A phenylalanine in one of the target's helices meets both chains of the starting antibody Fv, beside a neighbouring helix rich in small side chains. The target is a DUF3052 domain-containing protein from an unclassified Azospirillum.

Target sequence: MPDTLPETLLLTPGTRARLIGLPKSLAPLFEPLPPGVHLNESGAEPAGWLMLFAKDRPALDAFATVAVSEVAYDGVLWIAHREDHLPADTVRQAMEPFGFDAVAAAPLTEAWMALRFRPKERVAPEI

Starting design: VH: QVQLKESGPGLVAPSQSLSITCTVSGFSLSSYIVNWIRQPPGKGLEWLGMILINGLSFYNSALKSRLSITKDNSKSQVFLKMNSLQTDDTARYYCARLDYTDDYSLYLAYWGQGTLVTVSA VL: DIQMTQTTSSLSASLGDRVTISCRASHDIYNNLNWYQQKPDGTLKLLIYYASNLQSGVPSRFSGSGSGTDYSLTISNLEQEDVATYFCQQYSPPSVTFGGGTKLEIK

Predicted starting complex, target first:
């Protein structure tokens, strides 16, 4: 059986999840949520799962800091981008100064692709 | 009601360490990023670094080896530490809250009054 | 890695004048540019965000404009309280960069 979208995106039951910049047209991708997922819950704790929707370079530049700030350390971080407006290499380059490397990709729609990022020290251990 | 206030040592000898505290009120450090900026006398503003909501810090690359920014959310305090002070580290030190809008704007909306630190023998 | 340049470090003008302060980025910054006022006592205040949006509580005689690499702050009908240093500021995430500042004095 192929994975469901939540399984592909590593969105597990009971997770504190955050969506930043979600286009209204994409809302159905996240309905229904896995059991016990707390979406966009306000509070003190960072999210264990976060997806930023960056439709273009200005959106990426504006909100990358916010996304890195709001996700838990080595939590699941996705940057969703439109292939026709924001190439994947541009997204990777924008995340490099934050110390993050891309580790996976997943399609969301015909127009939207998601890249998953991890802190560099979790991907390529320092010697 | 949002306020930030820096509290520092005033006068520090060369080669010593600087410790400055930013005490915040009217907002939670669990919800906002705080930046540190300094201004040497007669000069412009120099960004030192920031501490994110999740506690991760980023620094001005020229100063990174000497800087540490940490916080205690329960005490509403952000801490700046700078090692190996020299006389050209004399400056007014500010903390400022980073705000954002849904239209992709980031800015430093609220600033402390700043605290003067003089590095002199 | 973006440099911000305010080529005019000091400017003198008369009350009631229209004053324009310039800021140039080394690369396109997509209107991610803010303007700050620093009063003579050292206090800092946000004036303009995202190149042209007026912050709440800022007098309407302040306006921002520009795009790409070239941005301006305009003060119309200059008042005595506008004596200050004006800084542009940009993000090169995660880094923050300020222009060198433009000191405005009244003749």
């Amino acid at each position: 059986m192929p994975d469901t979208l939540p399984e592909t995106l590593l969105l597990t039951p009971g997770t504190r999840a955050r969506l930043i910049g979600l286009p209204k047209s994409l809302a159905p991708l996240f309905e229904p949520l896995p059991p016990g997922v707390h979406l966009n819950e306000s509070g003190a704790e960072p999210a264990g799962w976060l997806m930023l929707f960056a439709k273009d370079r200005p959106a990426l530049d504006a909100f990358a800091t916010v996304a890195v700030s709001e996700v838990a350390y080595d939590g699941v971080l996705w940057i969703a981008h439109r292939e026709d407006h924001l190439p994947a290499d541009t997204v990777r380059q924008a995340m490099e100064p934050f110390g993050f490397d891309a580790v996976a990709a997943a399609p969301l729609t015909e127009a939207w692709m998601a890249l998953r990022f991890r802190p560099k020290e979790r991907v390529a251990p320092e010697i | 009601q949002v306020q930030l206030k820096e509290s520092g040592p005033g006068l520090v000898a060369p080669s010593q360490s600087l410790s400055i505290t930013c005490t915040v009120s009217g907002f939670s450090l669990s919800s906002y990023i705080v930046n540190w900026i300094r201004q040497p006398p007669g000069k412009g503003l120099e960004w030192l670094g920031m501490i994110l909501i999740n506690g991760l810090s980023f620094y001005n690359s020229a100063l990174k080896s000497r800087l540490s920014i940490t916080k205690d959310n329960s005490k509403s305090q952000v801490f700046l530490k700078m090692n190996s002070l020299q006389t050209d580290d004399t400056a007014r030190y500010y903390c400022a809250r980073l705000d954002y809008t849904d239209d992709y704007s980031l800015y430093l909306a609220y600033w402390g009054q700043g605290t003067l630190v003089t590095v002199s023998a | 890695d973006i440099q911000m340049t305010q080529t005019t470090s000091s400017l003198s003008a008369s009350l009631g004048d229209r004053v324009t302060i310039s800021c140039r980025a080394s690369h396109d910054i997509y209107n991610n540019l803010n303007w700050y006022q620093q009063k003579p006592d050292g206090t800092l205040k946000l004036l303009i965000y995202y190149a042209s949006n007026l912050q709440s509580g800022v007098p309407s005689r302040f306006s921002g404009s520009g795009s790409g690499t070239d941005y301006s702050l305009t003060i119309s009908n200059l008042e005595q309280e506008d004596v200050a240093t004006y800084f542009c500021q940009q993000y090169s995430p995660p880094s923050v960069t300020f222009g060198g500042g433009t000191k405005l004095e009244i003749k």

All structures and binding outcomes here are computed, not measured. Numbering runs sequentially along each chain, not by an antibody scheme. Each variant is built on and compared with the current lead, initially the starting design.

True or false: heavy-chain Asp102Glu, at a CDR-H3 residue that grazes target Phe63, would cost the binder some binding?

Result: False; predicted binding is retained, and the lead stands. The longer glutamate keeps the charge and still only grazes target Phe63.

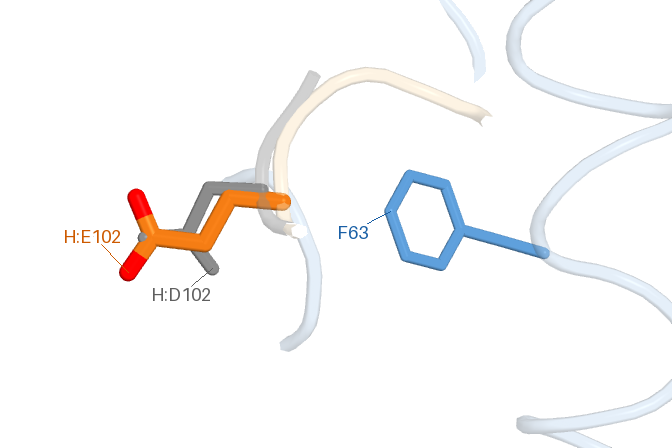
Heavy-chain Asp102Glu near target Phe63, with the old side chain gray, the new one orange and the target blue. These views use one predicted model apiece and draw its polar contacts as dashes; some don't hold up in repeat predictions, and the text doesn't count them.

Is heavy-chain Leu56Glu/Tyr104Val with light-chain Tyr30Phe worth pursuing for binding? The CDR-H2 leucine brushes target Val68, the CDR-H3 tyrosine covers target Lys55, Ala59, Ala62 and Phe63, and the CDR-L1 tyrosine meets target Arg57 and Pro58.

Result: No, it is predicted to bind far worse. No reliable pose emerges, so lost aromatic packing in CDR-H3 is only a possible cause.

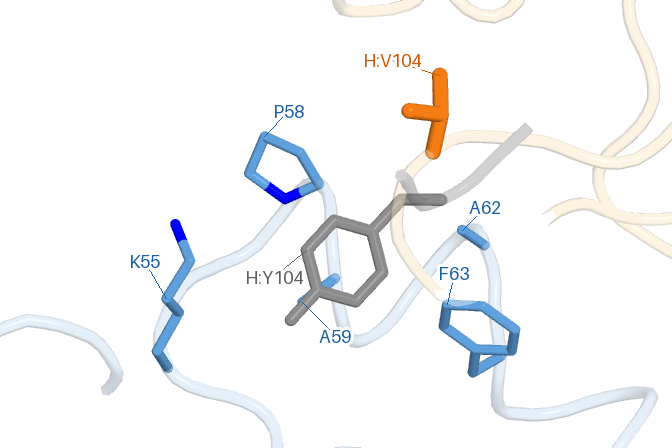
Heavy-chain Tyr104Val, overlaid on the lead's pose, with target Lys55, Ala59, Ala62 and Phe63.

Light-chain Asn31Lys, at a CDR-L1 position with no lasting target contact: keep or toss, binding-wise?

Result: Either. Predicted binding is essentially unaffected, and the lead stays. Lysine finds no steady partner either.

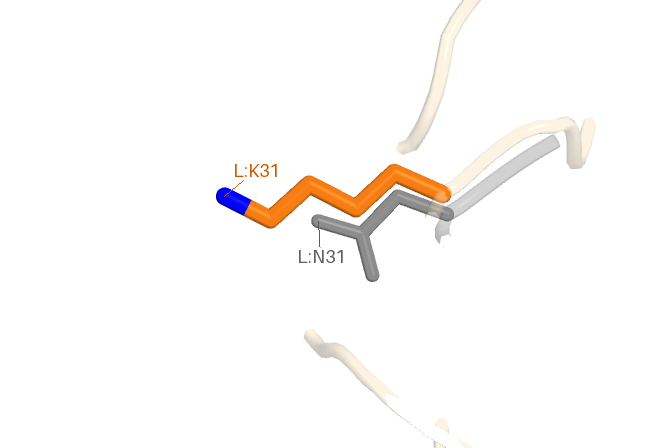
Light-chain Asn31Lys, with no target residue close enough to draw.

True or false: heavy-chain Phe58Tyr/Asp102Glu with light-chain Ser95Thr would cost some binding? The CDR-H2 phenylalanine rests on target Phe98, the aspartate grazes target Phe63, and the CDR-L3 serine has no steady contact.

Result: False; it gains predicted binding and becomes the current lead. Tyrosine keeps the packing and adds a hydrogen bond to the backbone of target Phe98. That bond is a plausible cause, since the other mutated residues gain no contacts, but this variant does not isolate it.

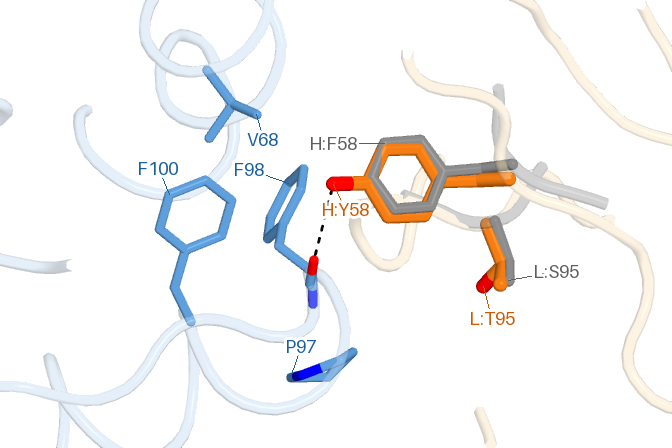
Heavy-chain Phe58Tyr and light-chain Ser95Thr with target Pro97, Phe98 and Phe100.

Is heavy-chain Ser31Tyr/Ile33Phe/Leu52Ile worth pursuing? In CDR-H1, the serine skims target Gly43 and the isoleucine contacts target Ser69, while the CDR-H2 leucine lies against target Val68 and Ser69.

Result: No, modelled binding is far worse. The tyrosine reaches target Ala44 and the phenylalanine target Thr65 and Ser69, but the new isoleucine holds only target Ser69. Heavy-chain Ile53 and Asn54 lose hydrogen bonds to the target, suggesting that CDR-H2 is displaced.

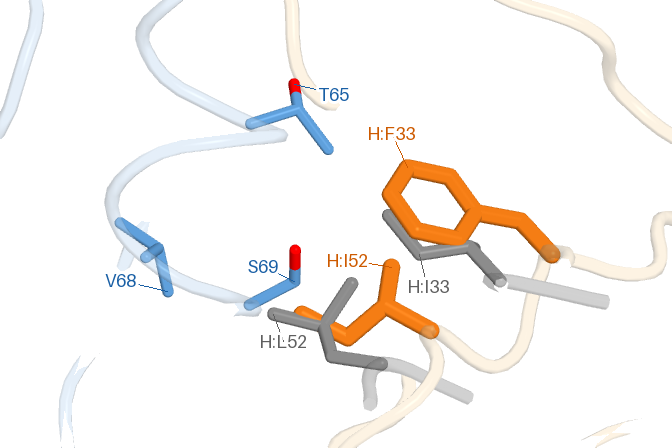
Heavy-chain Ile33Phe/Leu52Ile with target Thr65, Val68 and Ser69.

Heavy-chain Tyr58Phe, where the tyrosine packs against target Phe98 and bonds to its backbone: keep or toss?

Result: Toss; predicted binding worsens. The ring still packs, but the hydrogen bond is gone. Only the hydroxyl differs, which supports its part in the earlier gain.

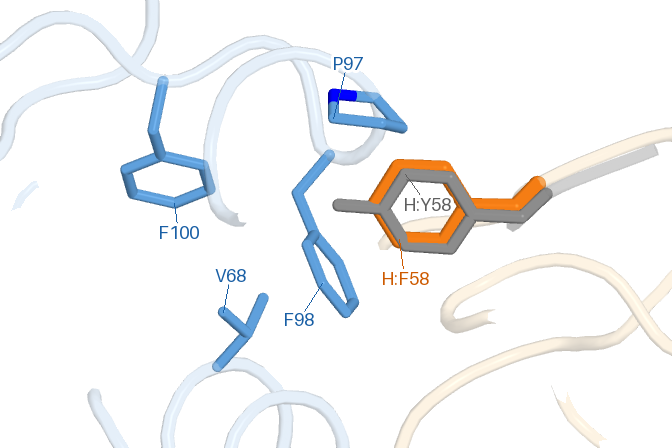
Heavy-chain Tyr58Phe with target Pro97, Phe98 and Phe100.

True or false: heavy-chain Ser31Arg/Leu52Tyr/Tyr58Lys would cost some binding? The serine skims target Gly43, the leucine meets target Val68 and Ser69, and the tyrosine engages target Phe98.

Result: True, predicted binding drops. Arginine finds no steady partner, and the new tyrosine matches the leucine's contacts. Lysine bonds to the backbone of target Pro97 but gives up target Phe98, a possible cause alongside a lost hydrogen bond between heavy-chain Tyr100 and target Glu70.

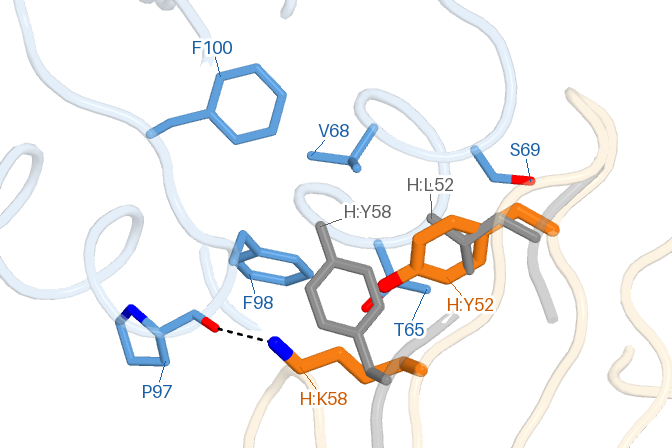
Heavy-chain Leu52Tyr/Tyr58Lys with target Val68, Ser69, Pro97 and Phe98.

Is heavy-chain Thr101Arg with light-chain Tyr30Phe/Pro93Ala worth pursuing? The CDR-H3 threonine grazes target Phe63, the tyrosine rests on target Pro58, and the CDR-L3 proline meets target Asp61 and Phe98.

Result: Not for binding; the prediction is about unchanged, so the lead stays. Arginine and phenylalanine keep their predecessors' contacts, while alanine retains only target Phe98. Packing against target Asp61 seems dispensable here.

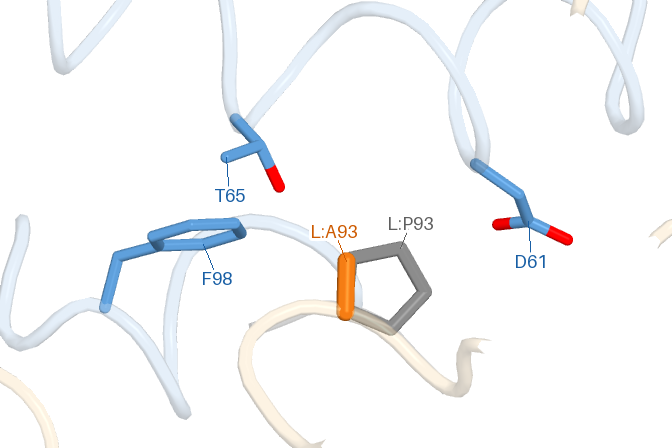
Light-chain Pro93Ala with target Asp61, Thr65 and Phe98.

Heavy-chain Leu52Ile alone, where the leucine lies against target Val68 and Ser69: keep or toss?

Result: Toss; computed binding worsens sharply. Isoleucine touches the same residues, though heavy-chain Asn54 stops packing against target Ser69. Branching nearer the backbone may strain the loop, but the contacts hardly explain so large a drop.

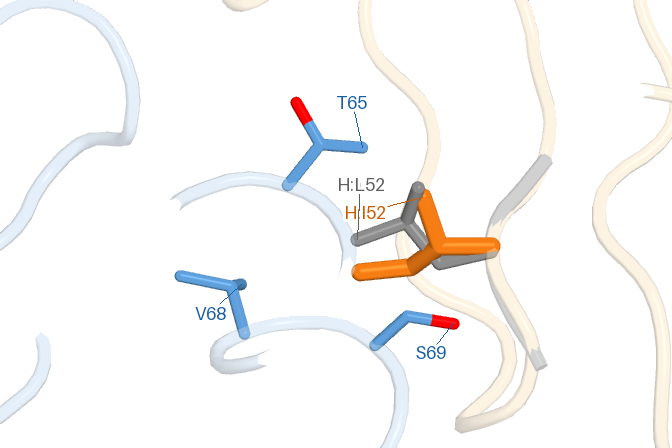
Heavy-chain Leu52Ile with target Thr65, Val68 and Ser69.

True or false: heavy-chain Leu52Phe, replacing that same leucine over target Val68 and Ser69, would cost some binding?

Result: False; it gains predicted binding and becomes the current lead. Phenylalanine keeps those contacts and extends to target Thr65 and Phe98. Its nonpolar ring probably fills space between the helices, a reach that tyrosine did not show amid other mutations.

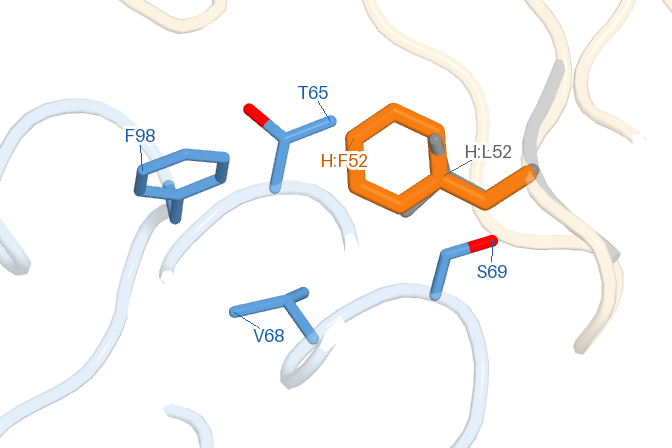
Heavy-chain Leu52Phe with target Thr65, Val68, Ser69 and Phe98.

Is heavy-chain Ile53Val/Leu56Arg/Ser105Gly worth pursuing? The isoleucine holds target Ser69 by packing and a backbone hydrogen bond, the leucine now lies on target Tyr73 and Phe100, and the CDR-H3 serine has no stable contact.

Result: Not for binding; it is modelled as about the same, and the lead stands. Valine preserves the isoleucine's contacts, and glycine adds none. Arginine trades nonpolar packing for a hydrogen bond to the backbone of target Phe98 and a salt bridge with target Glu121, perhaps an even exchange.

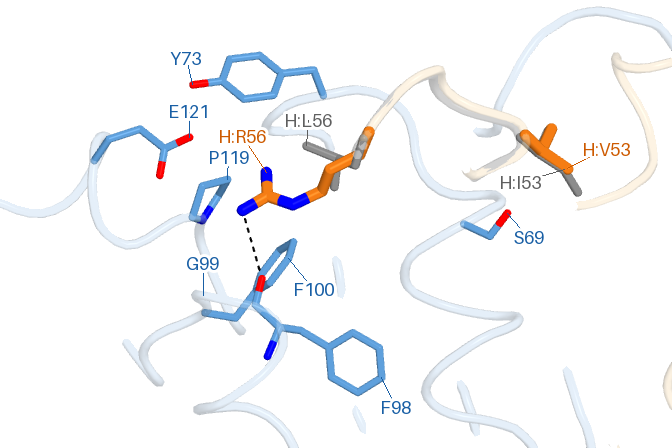
Heavy-chain Ile53Val/Leu56Arg with target Ser69, Tyr73, Phe98, Phe100 and Glu121.

Heavy-chain Ser30Val/Phe52Leu/Leu56Arg with light-chain Pro93Asn: keep or toss? The CDR-H1 serine touches target Ala44, the phenylalanine bridges the helices, the leucine covers target Tyr73 and Phe100, and the proline meets target Asp61 and Phe98.

Result: Toss; predicted binding worsens. Valine keeps the serine's contact and arginine again pairs with target Glu121, but leucine misses target Thr65 and Phe98, and asparagine only skims the surface. Reduced packing is the likely cause.

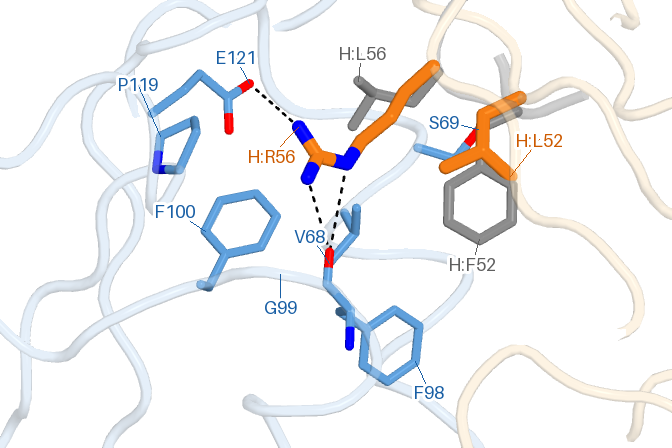
Heavy-chain Phe52Leu/Leu56Arg with target Val68, Ser69, Phe98 and Glu121.

True or false: heavy-chain Phe52His, at the ring touching target Thr65, Val68, Ser69 and Phe98, would cost some binding?

Result: True, binding is expected to weaken. Histidine retains only target Val68 and Ser69. Its smaller, more polar ring seems a poorer bridge between the helices.

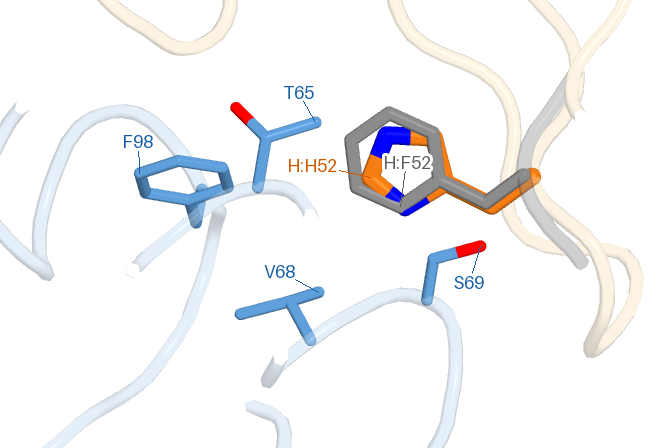
Heavy-chain Phe52His with target Thr65, Val68, Ser69 and Phe98.

Is heavy-chain Ser57Thr/Ser105Gly with light-chain Asn31Lys/Asn32Leu worth pursuing? Light-chain Asn32 in CDR-L1 brushes target Asp61, and the others make no steady contact.

Result: Yes, it is predicted to bind better and becomes the current lead. Leucine packs against target Asp61 and Ala62, while the other new residues stay unengaged. Elsewhere, heavy-chain Tyr100 bonds to target Arg18, and light-chain Tyr30 and Tyr50 gain packing against target Arg57 and Pro58, respectively. The leucine may help seat the light chain on the helix, but its effect is not isolated.

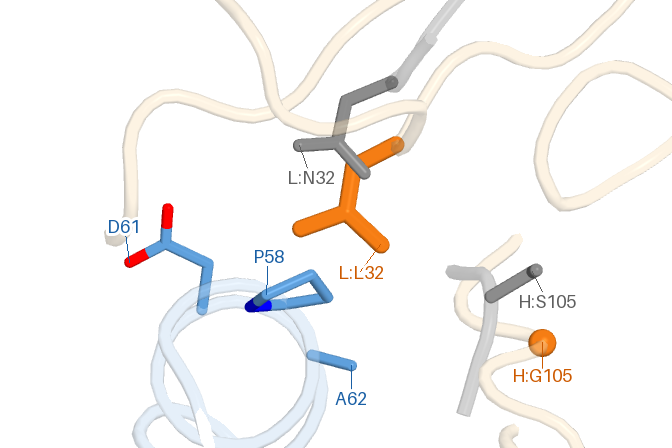
Light-chain Asn32Leu and heavy-chain Ser105Gly with target Pro58, Asp61 and Ala62.

Heavy-chain Tyr58Gly, at the tyrosine that packs against and bonds to target Phe98: keep or toss?

Result: Toss; predicted binding worsens greatly. Glycine makes no steady contact. The drop exceeds the one seen with phenylalanine in an earlier lead, suggesting that the ring matters as well as the hydroxyl.

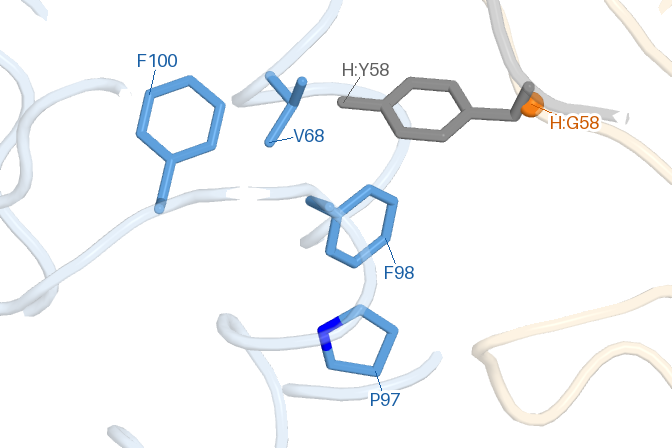
Heavy-chain Tyr58Gly with target Pro97, Phe98 and Phe100.

True or false: heavy-chain Ser30Gly/Tyr104Ile/Leu106Tyr with light-chain Pro94Lys would cost some binding? The serine touches target Ala44, and the tyrosine covers target Pro58, Ala59, Ala62 and Phe63. The CDR-H3 leucine skims that same helix, while the CDR-L3 proline meets target Pro97 and Phe98.

Result: True, predicted binding falls steeply. Without a dependable pose, contacts cannot assign the blame, though the earlier variant lacking heavy-chain Tyr104 fared similarly.

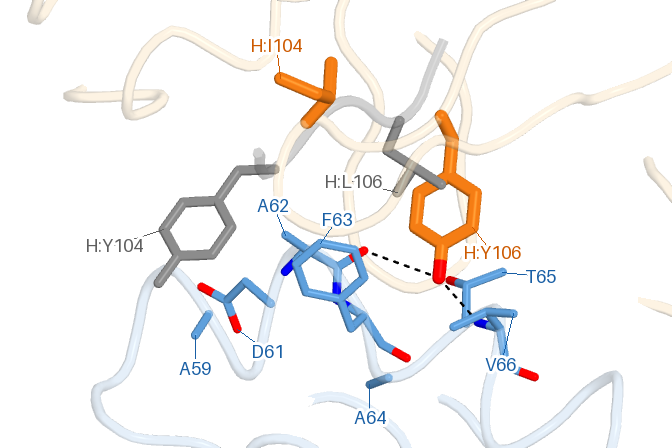
Heavy-chain Tyr104Ile/Leu106Tyr with target Ala59, Ala62, Phe63 and Thr65.

Is heavy-chain Tyr104Ala with light-chain Tyr30His/Pro94Val worth pursuing? The heavy-chain tyrosine covers target Pro58, Ala59, Ala62 and Phe63, the light-chain tyrosine meets target Arg57 and Pro58, and the proline rests on target Pro97 and Phe98.

Result: No, it is modelled to bind worse. Alanine merely grazes target Phe63, histidine keeps only target Pro58, and valine preserves the proline's contacts. Uncovering the helix probably hurts, since its small side chains leave room for a broad ring.

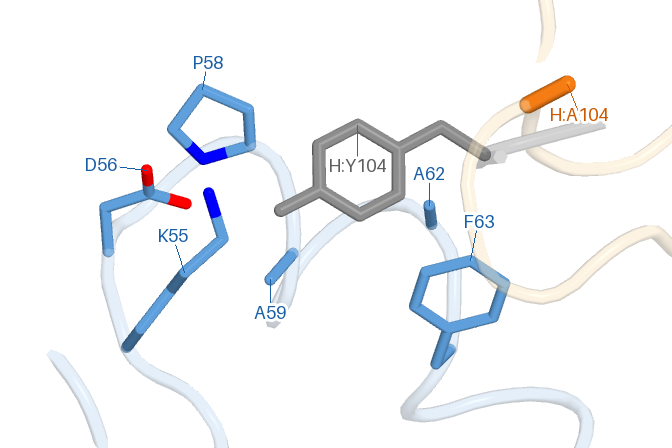
Heavy-chain Tyr104Ala with target Pro58, Ala59, Ala62 and Phe63.

The best design overall carries heavy-chain Leu52Phe/Ser57Thr/Phe58Tyr/Asp102Glu/Ser105Gly and light-chain Asn31Lys/Asn32Leu/Ser95Thr. It is predicted to bind far better than the start, with a confidently modelled interface.

Final design: VH: QVQLKESGPGLVAPSQSLSITCTVSGFSLSSYIVNWIRQPPGKGLEWLGMIFINGLTYYNSALKSRLSITKDNSKSQVFLKMNSLQTDDTARYYCARLDYTEDYGLYLAYWGQGTLVTVSA VL: DIQMTQTTSSLSASLGDRVTISCRASHDIYKLLNWYQQKPDGTLKLLIYYASNLQSGVPSRFSGSGSGTDYSLTISNLEQEDVATYFCQQYSPPTVTFGGGTKLEIK

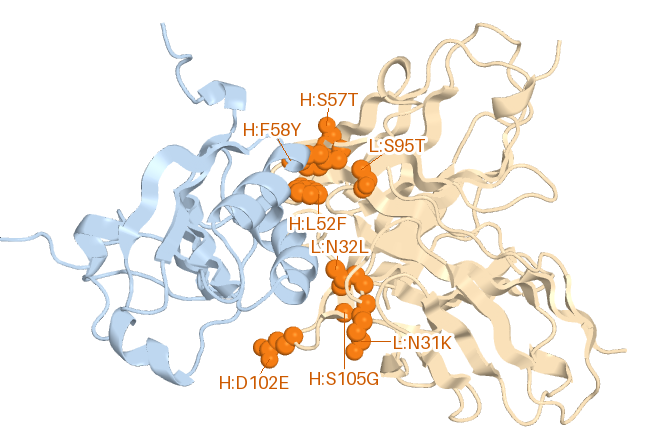
The final complex, with the target pale blue, the binder pale orange and side chains that differ from the start as orange spheres.

The predictions most clearly favor aromatic rings around target Phe98: phenylalanine at heavy-chain position 52 to bridge the helices, and tyrosine at heavy-chain position 58 to combine packing with a hydrogen bond to the target's backbone.

Less directly, they favor heavy-chain Tyr104 and light-chain Leu32 as packing partners around target Ala62, along with preserved hydrogen bonds from heavy-chain Ile53 and Asn54 near target Ser69, and from heavy-chain Tyr100 to target Arg18 and Glu70.

They argue against isoleucine or histidine at heavy-chain position 52, removing the hydroxyl or ring of heavy-chain Tyr58 and, judging only from combined mutations, shrinking heavy-chain Tyr104. Added positive charge at the edges of the site shows no clear predicted benefit, even where it forms a salt bridge.